Q: The target is a DUF4242 domain-containing protein from Bacteroidota: MKTLKIFSVFILALAFINCANNEKSVADSLRDETTTQNQNMYVIEREIPGAGNLTSEELKAISQSSCGVLEKMGSEIKWLHSYVTGDKIYCVYTAPNEEMVLEHAKQGGFPANSVAKVATVIDPSTADDK

The starting binder is a nanobody, numbered sequentially along its chain: QVQLVESGGALVQPGGSLRLSCAASGFTVGISLMSWYRQAPGKEREWVAAISAVIGDTSYEDSVKGRFTISRDDARNTVYLQMNSLKPEDTAVYYCARLILSNSGPGHYWGQGTQVTVSS

Here is the predicted structure of the unmutated complex.
Amino acid sequence: MKTLKIFSVFILALAFINCANNEKSVADSLRDETTTQNQNMYVIEREIPGAGNLTSEELKAISQSSCGVLEKMGSEIKWLHSYVTGDKIYCVYTAPNEEMVLEHAKQGGFPANSVAKVATVIDPSTADDK
Amino acid sequence: QVQLVESGGALVQPGGSLRLSCAASGFTVGISLMSWYRQAPGKEREWVAAISAVIGDTSYEDSVKGRFTISRDDARNTVYLQMNSLKPEDTAVYYCARLILSNSGPGHYWGQGTQVTVSS
């Protein structure tokens, strides 16, 4: 009466199938990042022609440089993720205001061609009734 | 007016050590993304190590991890590569580089290179 390993594997497999329907939406995850008081979400557009040709090693070093500036600036600004495209990088941050996002770009030597405050986030789950 | 001058390349025996230097002028290394590359005869230039702006986090190509150490001296505006346990496959011209991300694209500023030869 100790075949729990087999039952655990089956339960885990069924959980994975059902988890596809119960996964927290991208919109919900991003909204959670702004639940801290006085935090807004920003999308920064950086025009960097040829950015899509940066190697993984170069991107790692760039990411370390960005994190270094963020550590110096303190806990009120947070980098969530970035999208590296052929000629642009789109970065997503939370911060109290746009000025802090621009200060990060200044200290890091990164272009900040536009900074847009996010009004809301949507994804496929937004189409569902709650 | 941006210049990078590498030095310290030499002929060494396998298992030996060398320290390369990269003296920079026209910009501040401590707030720049600095790296070392190398180019062996007949091969493309390859990335070796990098040191991040400000905090100075380091990263390394897998074949040199544990043997090479990148560092910088902000007061002397100089980047170093300490190379230990050298192997014949480390034979190359070593280049110091500054990576810039700008509205003109990614750009590297290169030094002229320093020759490292590891011969048995």

A: All structures and effects on binding here are computational predictions, not measurements.

Q: Is the L33->I variant a stronger binder?

A: Yes, it is predicted to be far stronger, and becomes the best design so far. In the binder's CDR1, leucine rests against A61 and I62 on a target helix. Isoleucine keeps both contacts and adds the target's S65, so branching nearer the backbone seems to suit this surface.

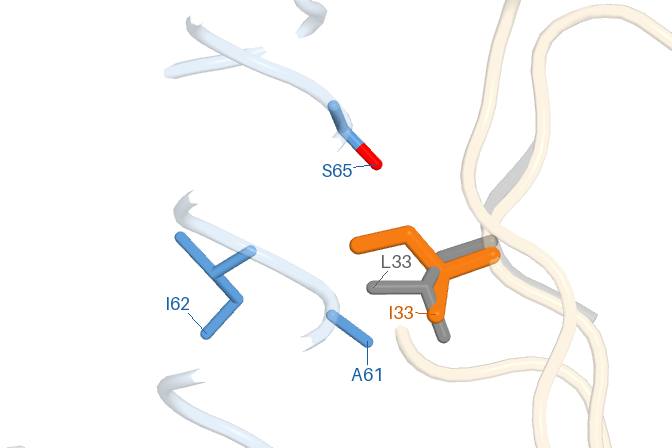
L33->I, with the old side chain in gray, the new one in orange and target residues A61, I62 and S65 in blue. Only one of the repeated predictions is pictured each time, with dashes for its possible hydrogen bonds; the discussion ignores those that don't recur across predictions.

Q: With D57->Y, would the binder hold the target more firmly?

A: No, about as firmly in the prediction, so aspartate stays. Both side chains at this CDR2 position lie against the target's Q64. Tyrosine adds a hydrogen bond to target E71, and binder I55 reaches target K72, but binder N103 leaves target P111. Extra contacts need not bring a net gain.

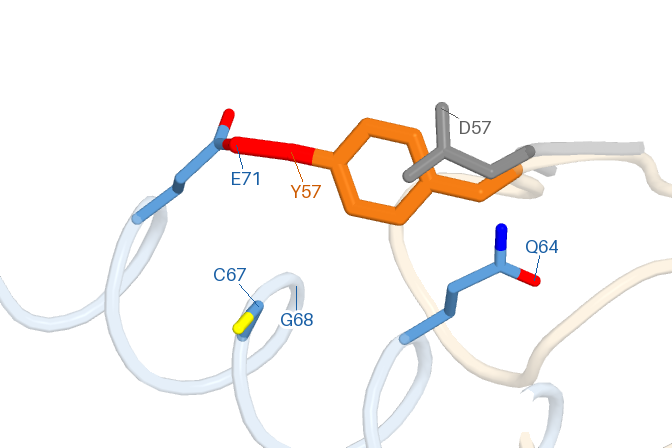
D57->Y beside target residues Q64, C67, G68 and E71.

Q: Is A53->L likely to make the binder stickier?

A: No, likely far less sticky. This CDR2 alanine sits against the target's S65 and hydrogen-bonds to it through its own backbone. Leucine yields no reliable model of the complex, perhaps because such a close approach leaves little room.

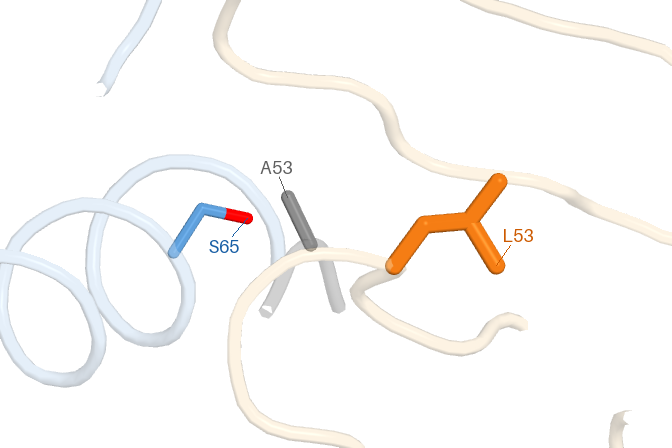
A53->L laid onto the earlier design's pose, beside target S65.

Q: Does D57->Q with G105->W make this a weaker binder?

A: Yes, much weaker by prediction, with no dependable binding arrangement. Beforehand, binder D57 meets target Q64, while G105 in CDR3 only grazes target I48 and P49. Since position 57 tolerates tyrosine, the tryptophan is the likelier culprit, though the pair cannot establish that.

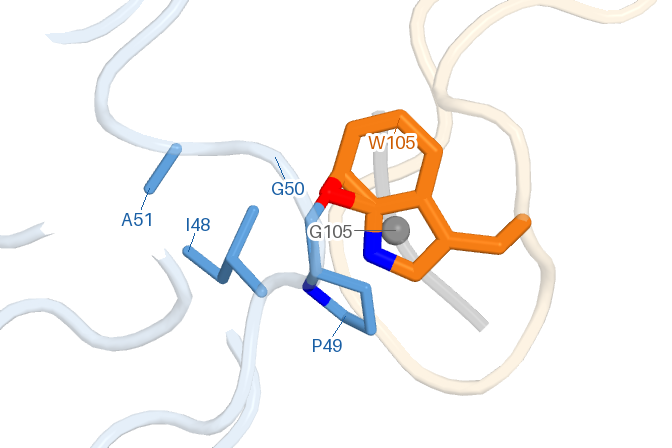
G105->W near target residues I48, P49, G50 and A51.

Q: Would G105->Y alone make a stronger or a weaker candidate?

A: Far weaker, the prediction suggests. Glycine hardly contacts the target's I48 and P49, yet with tyrosine the binder cannot be placed with confidence. The loop may need glycine's small size or its unusual backbone freedom.

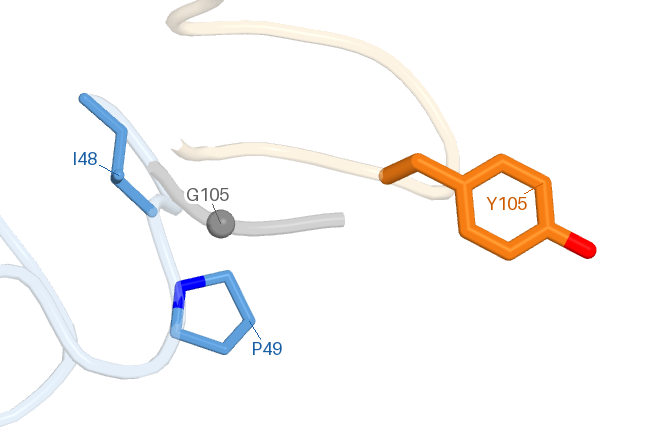
G105->Y laid onto the earlier design's pose, near target I48 and P49.

Q: Is the variant with S102->M and N103->V a stronger binder?

A: No, it is predicted to be far weaker. In CDR3, S102 only brushes the target, but N103 hydrogen-bonds to the target's E47 backbone and N113, and leans on its P111. Valine's side chain cannot make those bonds, which may explain why no convincing complex emerges, although methionine could contribute.

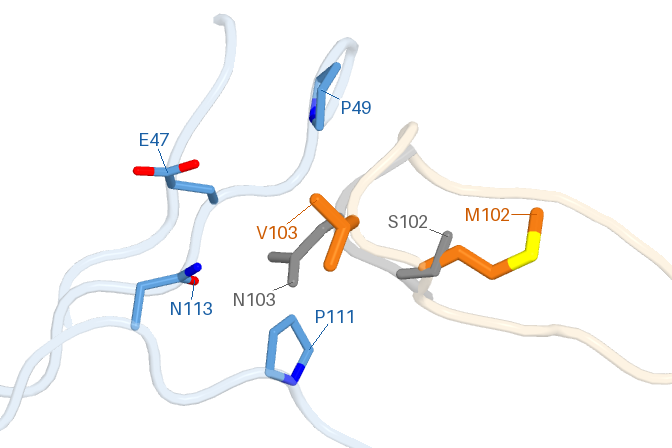
S102->M and N103->V with target residues E47, P49, P111 and N113.

Q: Would I33->W give a firmer hold on the target?

A: No, a much looser one is expected. The binder's isoleucine fits against target A61, I62 and S65, whereas tryptophan leaves the binding mode uncertain. Its double ring is probably too large for that spot on the helix.

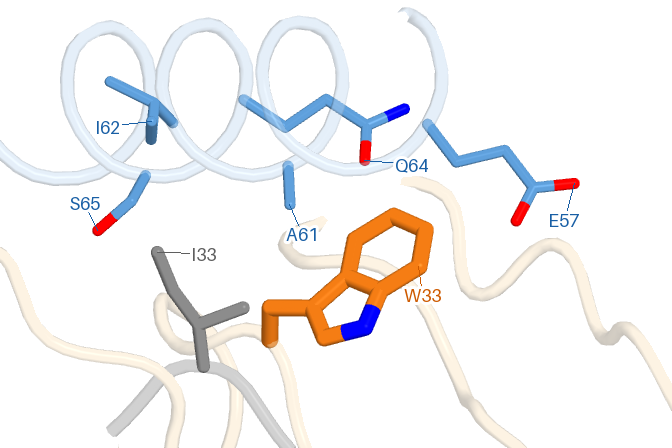
I33->W with target residues E57, A61, I62, Q64 and S65.

Q: Are L99->I and G105->N together likely to make the binder stickier?

A: No, likely much less sticky. In CDR3, L99 presses on target E58 and I62, while G105 skims the surface. The variant has no trustworthy pose from which to read new contacts. Either the shifted branching or the loss of glycine could be responsible.

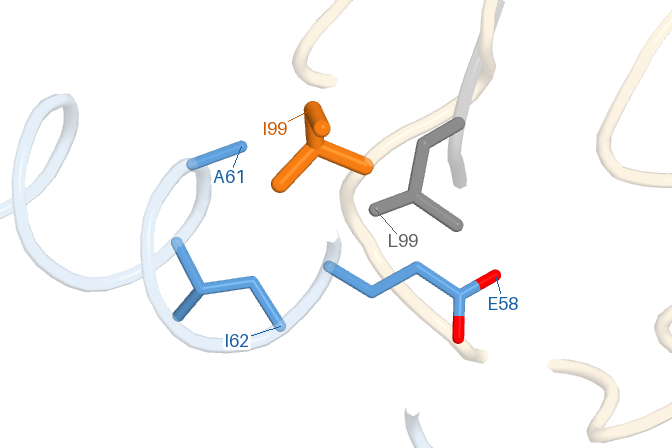
L99->I beside target residues E58, A61 and I62.

Q: Does S52->R weaken the binder?

A: Yes, predicted binding falls sharply. The small CDR2 serine lies against the target's Q64, and arginine gives no reliable complex. A long, charged side chain may be awkward so near the helix, but that is an inference.

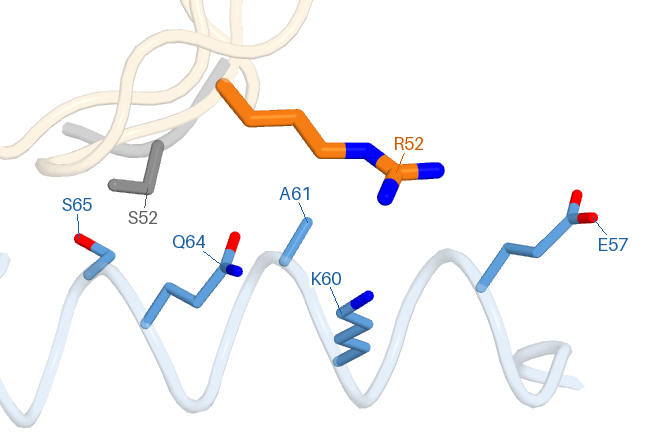
S52->R with target residues E57, K60, A61, Q64 and S65.

Q: Would P106->A make a stronger or a weaker candidate?

A: Stronger, by prediction, and it joins I33 in the best design so far. The CDR3 proline contacts target I48, G50 and L54. Alanine keeps only L54 of these, but forms a backbone-to-backbone hydrogen bond with target P49. Unlike proline, it has a backbone NH to donate, a plausible source of the gain. Elsewhere, binder Y37 gains a hydrogen bond to target E58, while binder N103 loses touch with target P111.

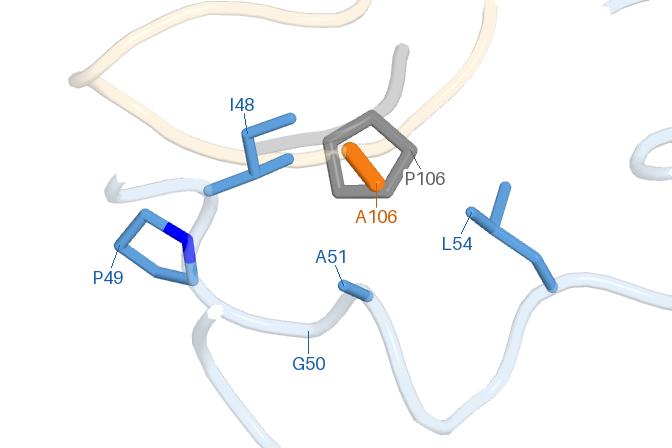
P106->A with target residues I48, P49, G50, A51 and L54.

Q: Is the A106->D variant a stronger binder?

A: No, it is computed to be far weaker. The binder's alanine bonds to the target's P49 backbone and nestles against its L54, while aspartate gives no credible pose. Burying a charge beside that leucine would probably be costly.

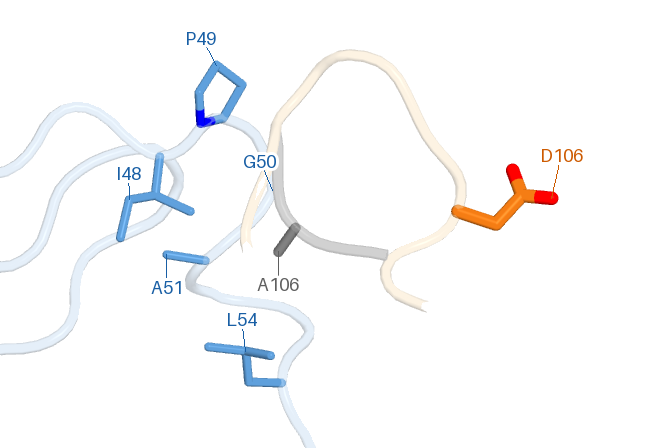
A106->D laid onto the earlier design's pose, near target I48, P49 and L54.

Q: With S52->R and L101->Y, would the binder hold on more firmly?

A: No, far less firmly, as modelled. L101 in CDR3 sits among the target's hydrophobic I48, L54, I62 and F110. Tyrosine loses the first two and hydrogen-bonds to the target's G108 backbone. Binder R52 keeps serine's contacts with target Q64 and S65 and adds a bond to the Q64 backbone, but binder Y37, V54 and D57 each lose a contact. The new bonds apparently cannot make up for the losses. Since S52->R also fares badly alone, tyrosine's share is unclear.

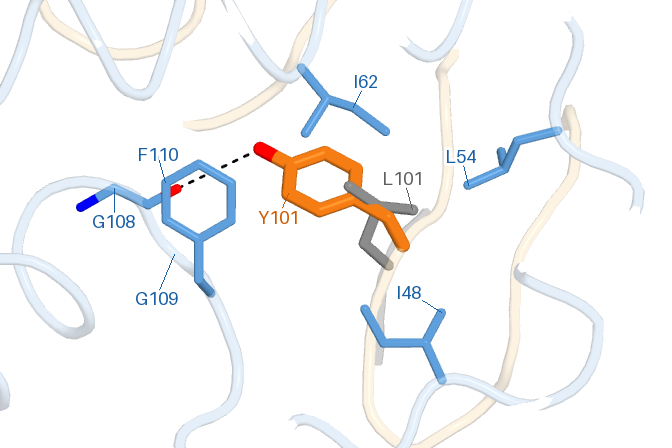
L101->Y among target residues I48, L54, I62, G108 and F110.

Q: Is G105->N by itself likely to make the binder stickier?

A: No, likely far less sticky. Asparagine, like glycine, only grazes target I48 and P49, so the contacts do not explain the drop. With tyrosine also doing poorly here, CDR3 may depend on a shape that glycine adopts most easily.

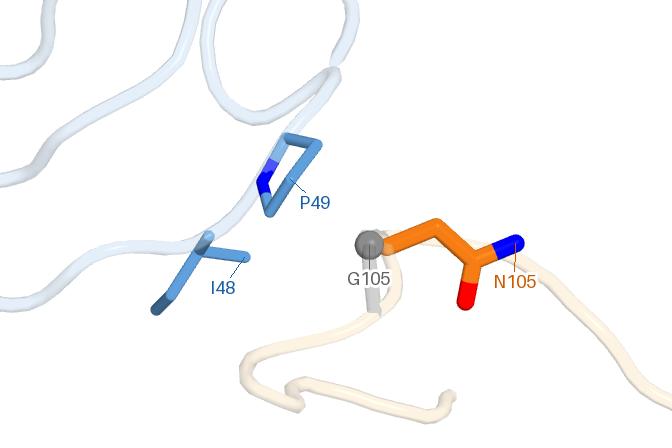
G105->N near target residues I48 and P49.

Q: Does L99->Y make this a weaker binder?

A: Yes, it is expected to be much weaker. The binder's leucine rests on target E58 and I62, and with tyrosine no well-defined complex is found. A longer, rigid ring may not fit against this part of the helix.

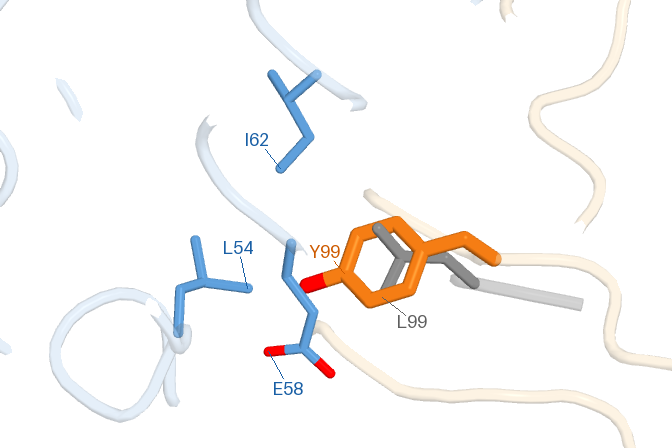
L99->Y beside target residues L54, E58 and I62.

Q: Would D57->S make a stronger or a weaker candidate?

A: Neither; it is predicted to be about equivalent, and aspartate stays. Serine keeps the contact with target Q64, and binder N103 regains target P111. As both serine and tyrosine are tolerated, the negative charge here seems dispensable.

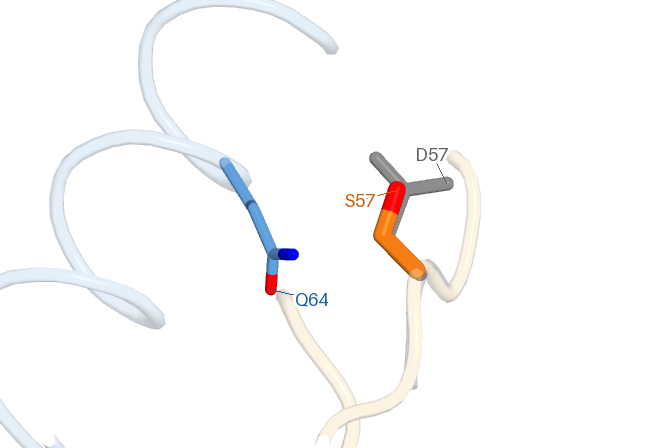
D57->S beside target residue Q64.

Q: Is the variant with L101->M and N103->Y a stronger binder?

A: No, its predicted binding is far weaker. Methionine keeps target I48, I62 and F110 but loses L54. Tyrosine gives up asparagine's hydrogen bonds to target E47 and N113 and scarcely meets the surface. Two CDR3 anchors change at once, so neither can take all the blame.

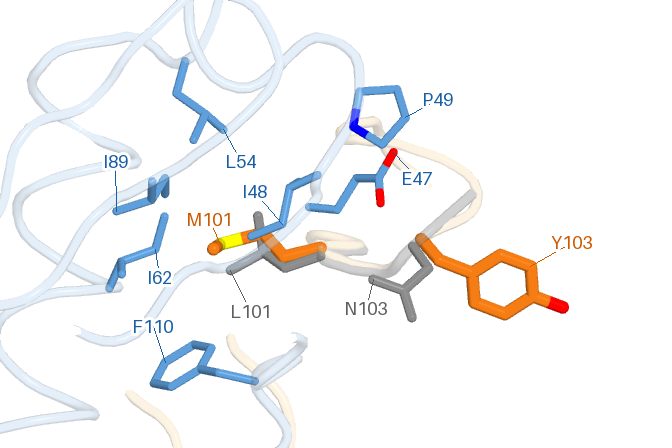
L101->M and N103->Y with target residues E47, I48, P49, L54, I62 and F110.

Q: Would I33->N with S102->H give a firmer hold?

A: No, the modelled hold is much weaker. Binder N33 keeps target A61 and hydrogen-bonds to S65, but loses I62. Histidine at 102, like serine, makes only glancing contact. CDR2 contacts also shift, with A53 trading its backbone bond to target S65 for simple packing. Lost hydrophobic contact at 33 is a plausible cause, though it is not isolated.

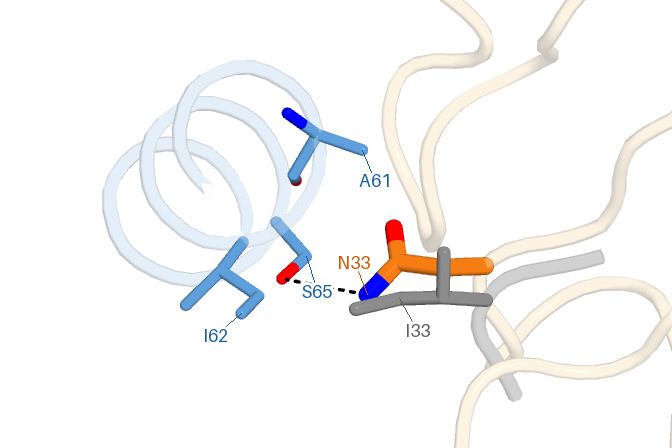
I33->N beside target residues A61, I62 and S65.

Q: Are I55->R and S104->R likely to make the binder stickier?

A: Yes, likely stickier, and both are kept. In CDR2, I55 touches target G68. Arginine preserves that contact and reaches target E71, lying against it and forming a salt bridge. In CDR3, position 104 just brushes target P49 before and after. Binder V54 and N103 pick up target G68 and P111 respectively, while binder S59 loses target K60. The salt bridge is an appealing explanation, but neither mutation is tested alone.

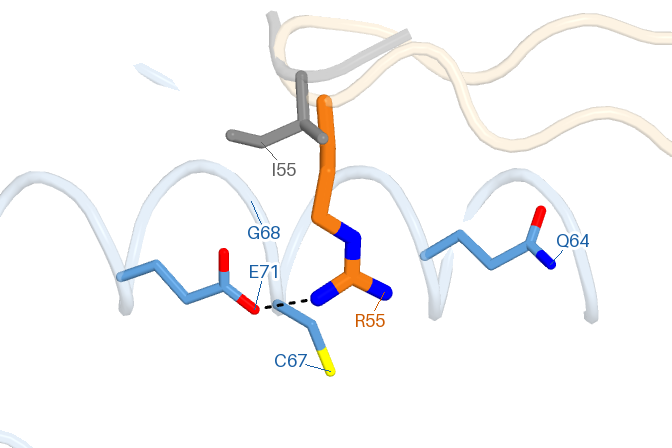
I55->R with target residues Q64, C67, G68 and E71.

Q: Which design is best overall?

A: The one carrying L33->I, I55->R, S104->R and P106->A, which has a confidently modelled interface and is predicted to bind far better than the start: QVQLVESGGALVQPGGSLRLSCAASGFTVGISIMSWYRQAPGKEREWVAAISAVRGDTSYEDSVKGRFTISRDDARNTVYLQMNSLKPEDTAVYYCARLILSNRGAGHYWGQGTQVTVSS

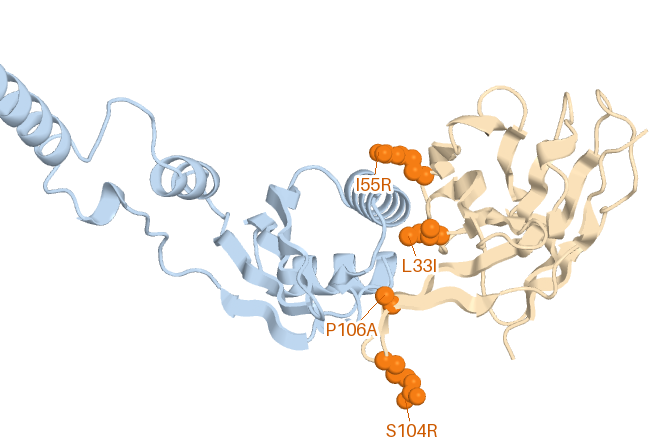
The final complex, with the target in pale blue, the binder in pale orange and the side chains that differ from the start as orange spheres.

Q: What does this target want from a binder?

A: The predictions favor medium-sized aliphatic side chains around the target's I62: binder I33 and L99 against the helix, and L101 reaching into the patch that includes target I48, L54 and F110. Variants with aromatic rings at these positions all fare badly.

Around that core, they favor well-placed polar contacts. Binder N103 bonds to target E47 and N113, and the backbone of A106 pairs with target P49. Binder Y37 and H108 both bond to target E58, though neither is varied. Arginine at 55, facing target E71, is favored in combination with arginine at 104.

Binder position 57 accepts aspartate, serine or tyrosine about equally. Elsewhere, the predictions favor staying small at S52, A53, G105 and A106, avoiding a negative charge at 106, and keeping the glycine at 105 even though it makes so little contact.